A nanobody against a transglycosylase

The starting design was a nanobody that lay across both the strands and the helices of its target, a transglycosylase.

The target sequence: MKVTCDRCHKEFDNILKEKEKQIDGQCIIRTYLECPHCGEQYDVCYDSQSTLVLKKQIRRHTAMLGIIRDEHQYRRKLKDIEKKQKRLEREMKILQTKYCKYFEEKED

The starting nanobody: QLQLVESGGGLVQAGGSMRLSCAASGSIIFAYMGWHRQAPGKQRELVAAIVAGLTSYDDSVKGRFTISRDNTKNTVYLQMNSLKVEDTAVYYCARGLVRYSIYDYWGQGTQVTVSS

Here is the predicted structure of the unmutated complex.
């Protein structure tokens, strides 16, 4: 799948790049797209160990919904998943706000 | 409850326009969002996607369809112009979490019927 760069308007492959930095005693991971034609970078998200665990839990628990037959248990699992997703959203917004500047590379 | 709810489908004459909406119950900022369609007897196909504010389109819809999103409303739109009979399909909104590259959630679908 190809995306169109907002800066130069050329198409490029949607291949996510990752860069890790150790900040405040934890590993912070930036996920981004980079246009190979003009070098413009587009942030996708920031992760910590906590958000990676949450993403894994959400994926596992969502898959379990296909096995649950009882309506009450199904609704309870959905509510638990929603709670984890709200927590994930909150933590990812905090990471982006706090850490995005640590990954900025200045142009000469 | 996490849900994707499509709306805006219906009947339209060829050459017409239609706008589909996909409302999410949670944030879409950190996700892949896409529109897929499935015509009778065909496999579901990706039509348009948005990631990191960048857009992608299937060749069959380039120049006619525009995907956009409103992060404050957690809503993704598909503006469809110059509609053709072959655009007739059920259109699905889908969301995927970044780093898993698989759409995890799908809407119920909205029927778009283009008459000649």
């Amino acid at each position: 799948m190809k995306v169109t760069c907002d800066r130069c308007h050329k198409e490029f492959d949607n291949i996510l790049k990752e860069k890790e930095k150790q900040i405040d005693g934890q590993c912070i991971i930036r996920t981004y797209l980079e246009c190979p034609h003009c070098g413009e970078q587009y942030d996708v998200c920031y992760d910590s160990q906590s958000t990676l665990v949450l993403k894994k839990q959400i994926r596992r628990h969502t898959a379990m919904l296909g096995i649950i037959r009882d309506e009450h248990q199904y609704r309870r699992k959905l509510k638990d998943i929603e709670k984890k997703q709200k927590r994930l959203e909150r933590e990812m917004k905090i990471l982006q706000t706090k850490y995005c500047k640590y990954f900025e590379e200045k142009e000469d | 409850q996490l849900q994707l709810v499509e709306s805006g489908g219906g009947l339209v004459q060829a050459g017409g326009s239609m706008r589909l909406s996909c409302a999410a119950s949670g944030s879409i900022i950190f996700a892949y969002m896409g529109w897929h369609r499935q015509a009778p007897g065909k496999q579901r196909e990706l039509v348009a996607a948005i990631v990191a504010g960048l857009t992608s389109y299937d060749d069959s819809v380039k120049g006619r369809f525009t995907i956009s999103r409103d992060n404050t409303k957690n809503t993704v739109y598909l503006q469809m112009n110059s509609l053709k009979v072959e655009d007739t399909a059920v259109y699905y909104c889908a969301r995927g979490l970044v780093r898993y590259s698989i759409y995890d959630y799908w809407g119920q679908g909205t029927q778009v019927t283009v008459s000649s």

Numbering here is sequential along each chain, with no antibody scheme. The binder's CDR2 met the strands, where T55 paired backbones with target T4, and L54 nestled among target V3, D6, F12 and Y42. In CDR1, F30 rested against target C45, M92 and K93, while CDR3 reached the target helix bearing K55 and R59. All structures and effects on binding were computed, and none was tested by experiment.

The first candidate changed CDR2. In the A52->V variant, the binder's predicted hold on the target was far weaker. Alanine had fitted against target Y42 and V44, and with valine the nanobody could not be placed reliably. There may have been too little room for a branched side chain, and the starting design remained the incumbent.

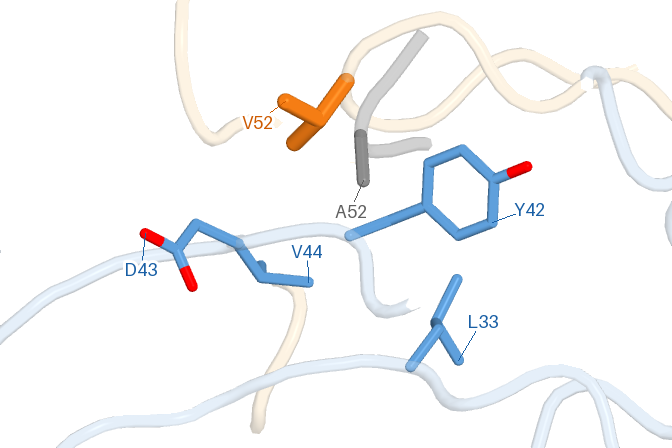
A52->V laid onto the earlier pose, with the old side chain gray, the new one orange, and target L33, Y42, D43 and V44 blue. Here and below, any dashes link polar atoms that lie close in one sampled model; some don't hold up in repeat predictions, and the text doesn't count them.

The call for I102->Q, in CDR3, was that predicted binding went up, and this candidate became the incumbent. Isoleucine had only grazed target R59, and glutamine found no lasting partner. A polar residue may have suited an exposed spot, but the contacts did not explain the gain.

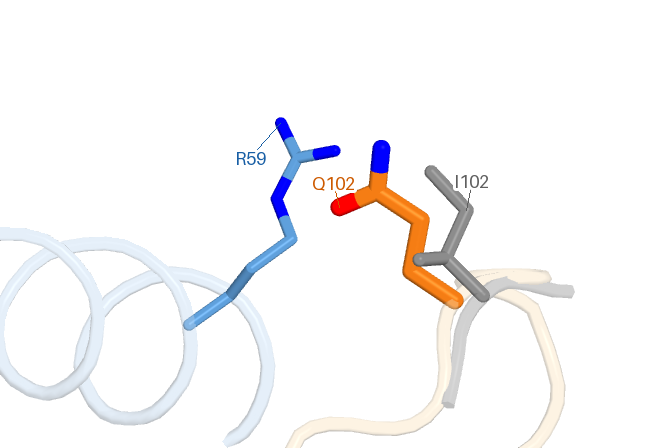
I102->Q beside target R59.

Binding was evaluated for L54->W/S56->Y/L97->M/D104->L, which was predicted to hurt it badly. No dependable binding arrangement emerged. In CDR2, L54 had occupied the patch around target F12, and S56 had lain against target M1 and V3. Large aromatics might have crowded that surface, though the CDR3 changes, including one at a contact with target L88, could also have been responsible.

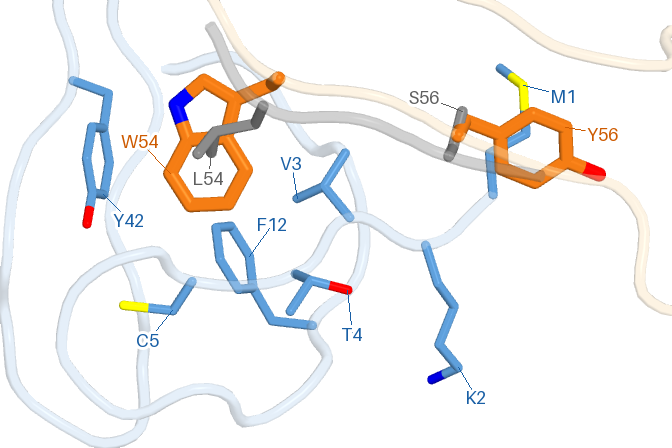
L54->W/S56->Y with target M1, V3, F12 and Y42.

In the V51->L variant, the modeled hold was weaker, so valine stayed. Both side chains at this CDR2 position leaned on target V44. Leucine's extra carbon brought no new partner, and the contacts gave no clear reason for the loss.

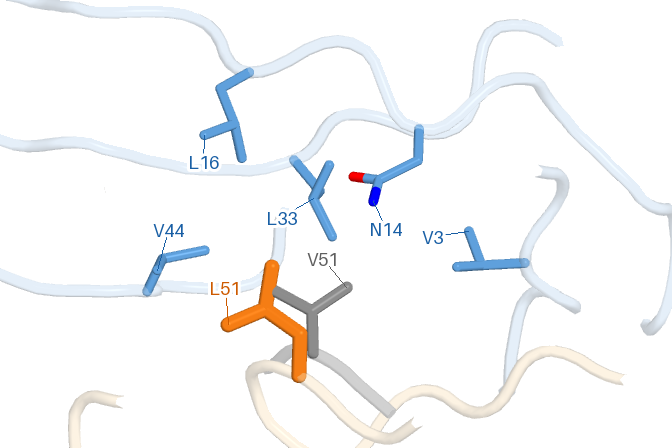
V51->L near target L16, L33 and V44.

For I29->S/V51->Y/Y100->D, the call was that expected binding fell sharply. The complex had no trustworthy pose. The binder's I29 had been marginal, but V51 had met target V44, and Y100 had covered target K55, K56 and R59. Added bulk at 51 or the missing ring at 100 might have mattered, but neither was tested alone.

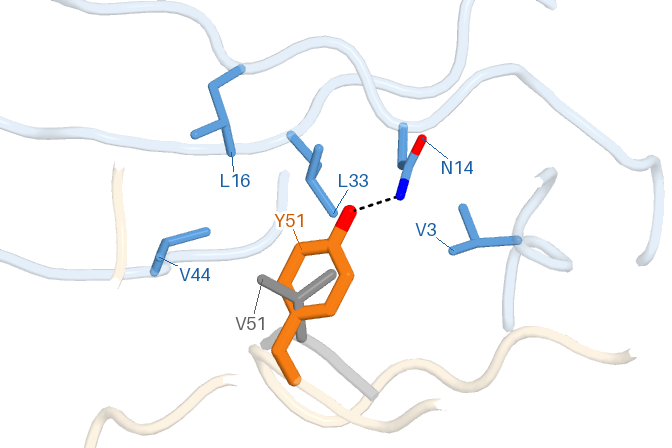
V51->Y among target V3, N14, L16, L33 and V44.

Evaluation of F30->I/V51->F/L54->I predicted severe harm to binding, and the nanobody's position was again uncertain. These changes disturbed the CDR1 contact with target M92 together with the CDR2 contacts around target Y42 and V44. Every replacement was hydrophobic, which suggested that shape mattered as well as oiliness.

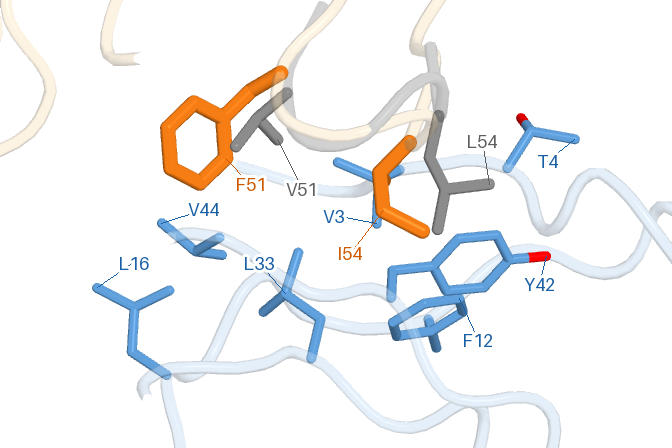
V51->F/L54->I with target F12, L33, Y42 and V44.

In the V98->P/R99->G/Y100->E/S101->T variant, the computed hold was stronger, and this CDR3 stretch was carried forward. P98 kept the backbone hydrogen bond to target K55 and lay against target C45 and M92. E100 formed a salt bridge with target R59, and T101 reached target L16, while glycine gave up the old bridge from position 99 to target E18. Rigid proline beside flexible glycine may have shaped the loop to present an acid to the basic helix, although the credit belonged to the group.

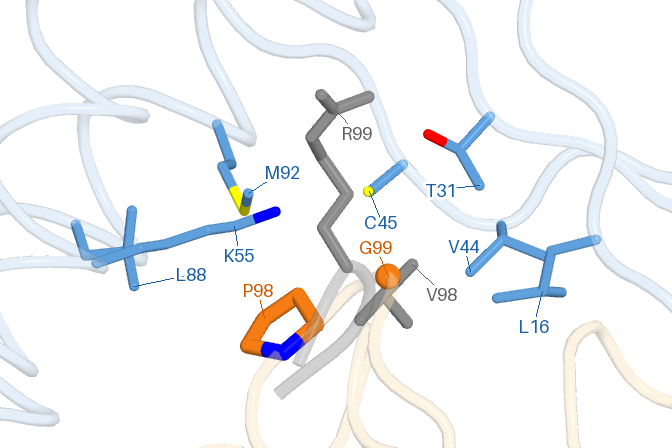
V98->P/R99->G with target V44, C45, K55 and M92.

The call on P98->I/E100->G/T101->D was that predicted binding dropped far below the new incumbent's. The backbone bond to target K55 survived, and D101 took over the salt bridge to target R59. However, packing against target L16 was lost at 101, as were contacts elsewhere with target I58 and L78. Keeping an acid nearby was apparently not enough.

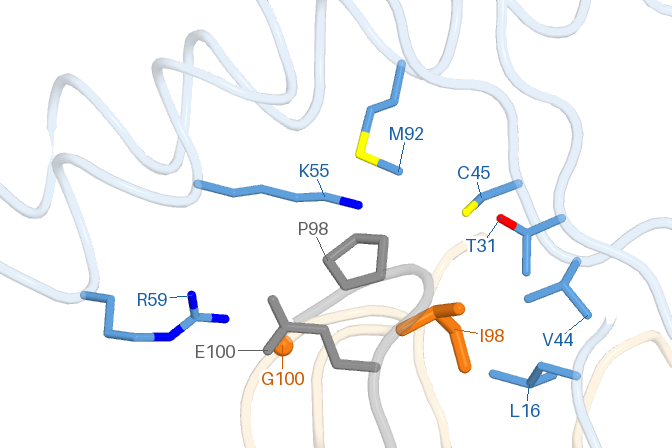
P98->I/E100->G with target C45, K55 and R59.

Binding was assessed for L54->Y/S56->E/G99->W, which hurt it greatly in the prediction, leaving no credible placement. The binder's S56 had by then gained a hydrogen bond to the backbone of target K2, and G99 sat close to target L16, T31 and V44. All three side chains grew, so crowding was a plausible cause.

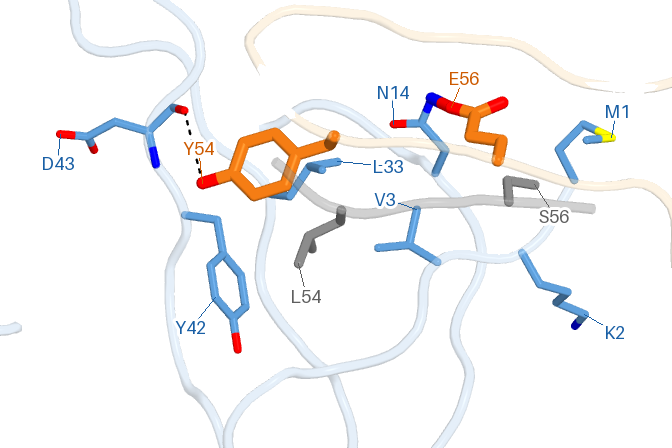
L54->Y/S56->E near target M1, K2, V3 and Y42.

With Y32->R/V51->L/Y103->F, the binder's expected hold was stronger, and the candidate replaced the incumbent. L51 settled against target L33 and V44, which valine had only brushed in the preceding incumbent. R32 lost tyrosine's hydrogen bond to target N14, and position 103 stayed off the interface. Leucine alone had lost earlier, so either the remodeled CDR3 altered its fit or its companions outweighed its cost.

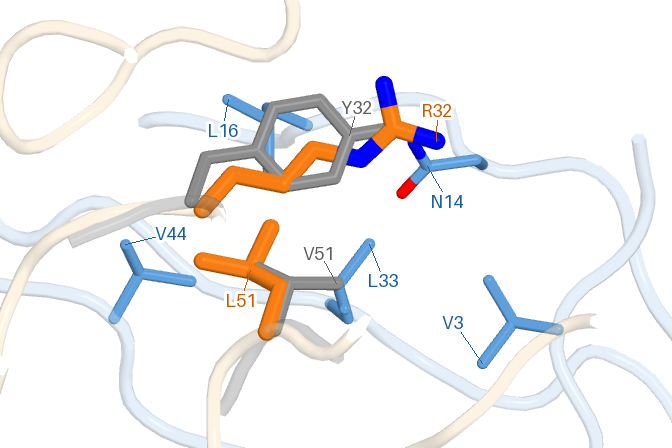
Y32->R/V51->L with target N14, L33 and V44.

For R32->Q/G99->F/T101->W, the call was a steep fall in computed binding. F99 lay against target R59, W101 met target V3 and N14, and Q32 had no stable partner. The binder's P98 lost its backbone bond to target K55 and its contact with target L88, suggesting that the large rings had displaced the loop.

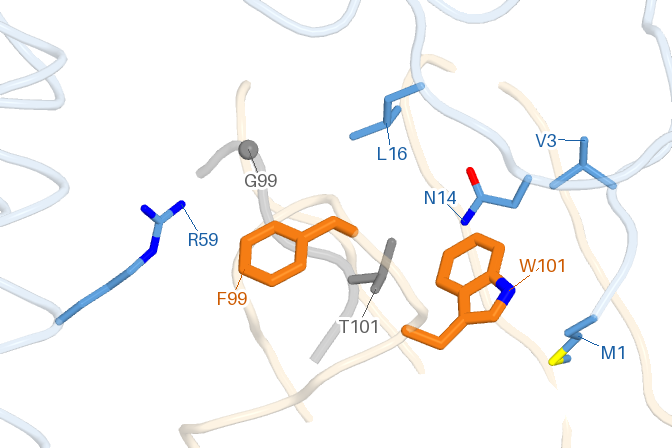
G99->F/T101->W with target V3, N14 and R59, the old binder laid onto the new pose.

Binding was evaluated for D104->F, which was predicted to help, and the change was kept. Aspartate at this CDR3 position had formed a salt bridge with target R59, whereas phenylalanine spread across target I58, R59 and T62. The neighboring binder residue Y105 shifted from target T62 to a hydrogen bond with target Q85. With the binder's E100 already pairing with the arginine, covering the helix's nonpolar atoms was probably worth more than another acid.

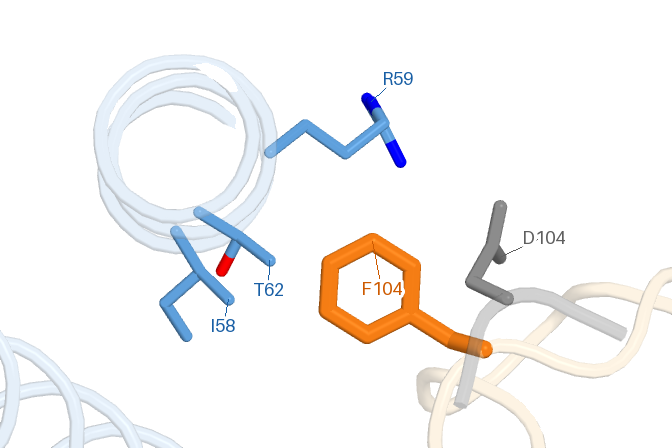
D104->F against target I58, R59 and T62.

In the L97->G/E100->Y/F104->D variant, the predicted hold was much weaker. Binder positions 97 and 104 let go of the helix, while Y100 traded the salt bridge with target R59 for target L16, V44 and C45. The backbone bond to target K55 disappeared too. The new packing seemingly could not repay the loss along that helix.

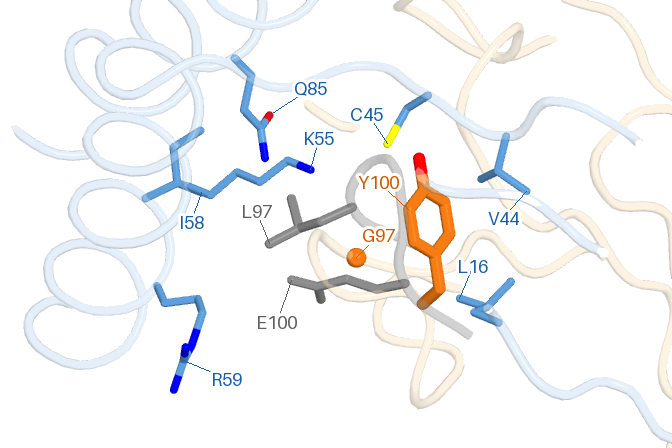
L97->G/E100->Y with target L16, V44, K55 and R59.

The call for P98->V, a return to the original residue, was that modeled binding went down. Valine preserved the backbone bond to target K55 and still met target M92, but no longer L88. Farther along, the binder's F104 slipped off target I58 and R59. This single change supported the idea that proline organized the surrounding loop.

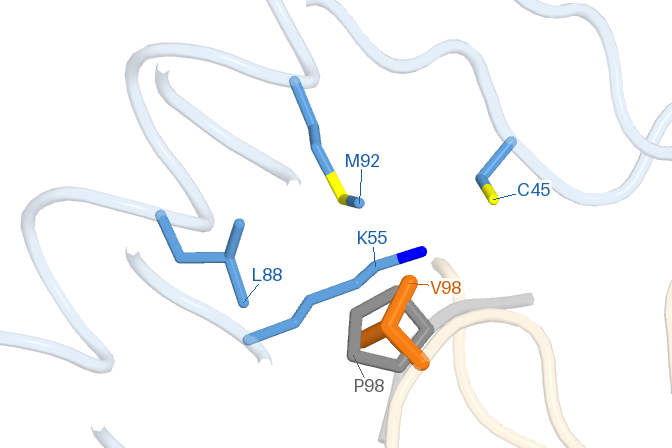
P98->V with target C45, K55, L88 and M92.

Binding was evaluated for R32->H/S56->T/R95->D/T101->I, which was predicted neither to help nor to hurt appreciably, so the incumbent stood. H32 reached target M1, T56 hydrogen-bonded to the backbone of target K2, and I101 touched target N14 and L16. Meanwhile, reversing the charge at 95 removed a salt bridge to target E89. Gains and losses may have canceled.

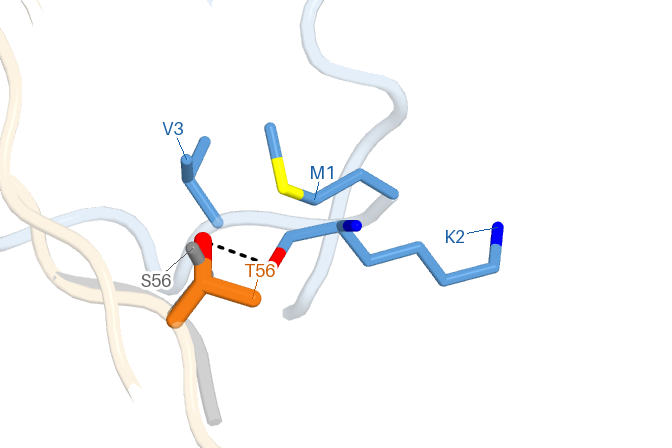
S56->T beside target M1, K2 and V3.

In the F30->M variant, the expected hold was essentially unchanged, and phenylalanine was retained. Methionine kept the CDR1 contacts with target C45, M92 and Q96, though not K93. A long, flexible hydrophobic side chain could apparently stand in for the ring.

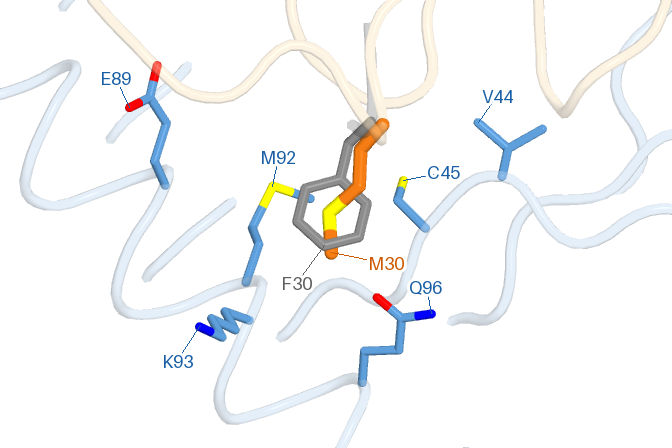
F30->M with target C45, M92, K93 and Q96.

The best design overall was the one completed by D104->F, with predicted binding far better than at the start and a confidently modeled interface. It carried Y32->R/V51->L/V98->P/R99->G/Y100->E/S101->T/I102->Q/Y103->F/D104->F.

Its sequence: QLQLVESGGGLVQAGGSMRLSCAASGSIIFARMGWHRQAPGKQRELVAAILAGLTSYDDSVKGRFTISRDNTKNTVYLQMNSLKVEDTAVYYCARGLPGETQFFYWGQGTQVTVSS

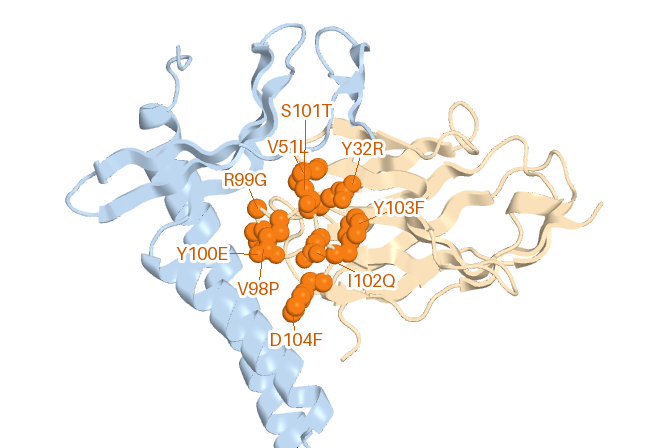
The final complex, with the target pale blue, the binder pale orange and side chains differing from the start as orange spheres.

The predictions favored a binder that engaged strands and helices together. On the strands, that meant backbone pairing through binder T55 and modest side chains around it: alanine at 52, leucine at 54, and serine or perhaps threonine at 56. Leucine at 51 appeared in a gain only alongside other changes. Binder position 30 accepted phenylalanine or methionine against target C45 and M92.

Along the helices, the clearest preferences were proline at binder position 98, with its backbone bonded to target K55, and phenylalanine at 104 over target I58, R59 and T62. Glycine at 99 and a glutamate at 100 facing target R59 were supported only as part of a group. The predictions argued against valine at 52 and, less directly, against aromatics at 51, 54, 56 or 99, each tried only in combination. They also disfavored new CDR3 contacts that came at the price of the loop's seat on the target's basic helix.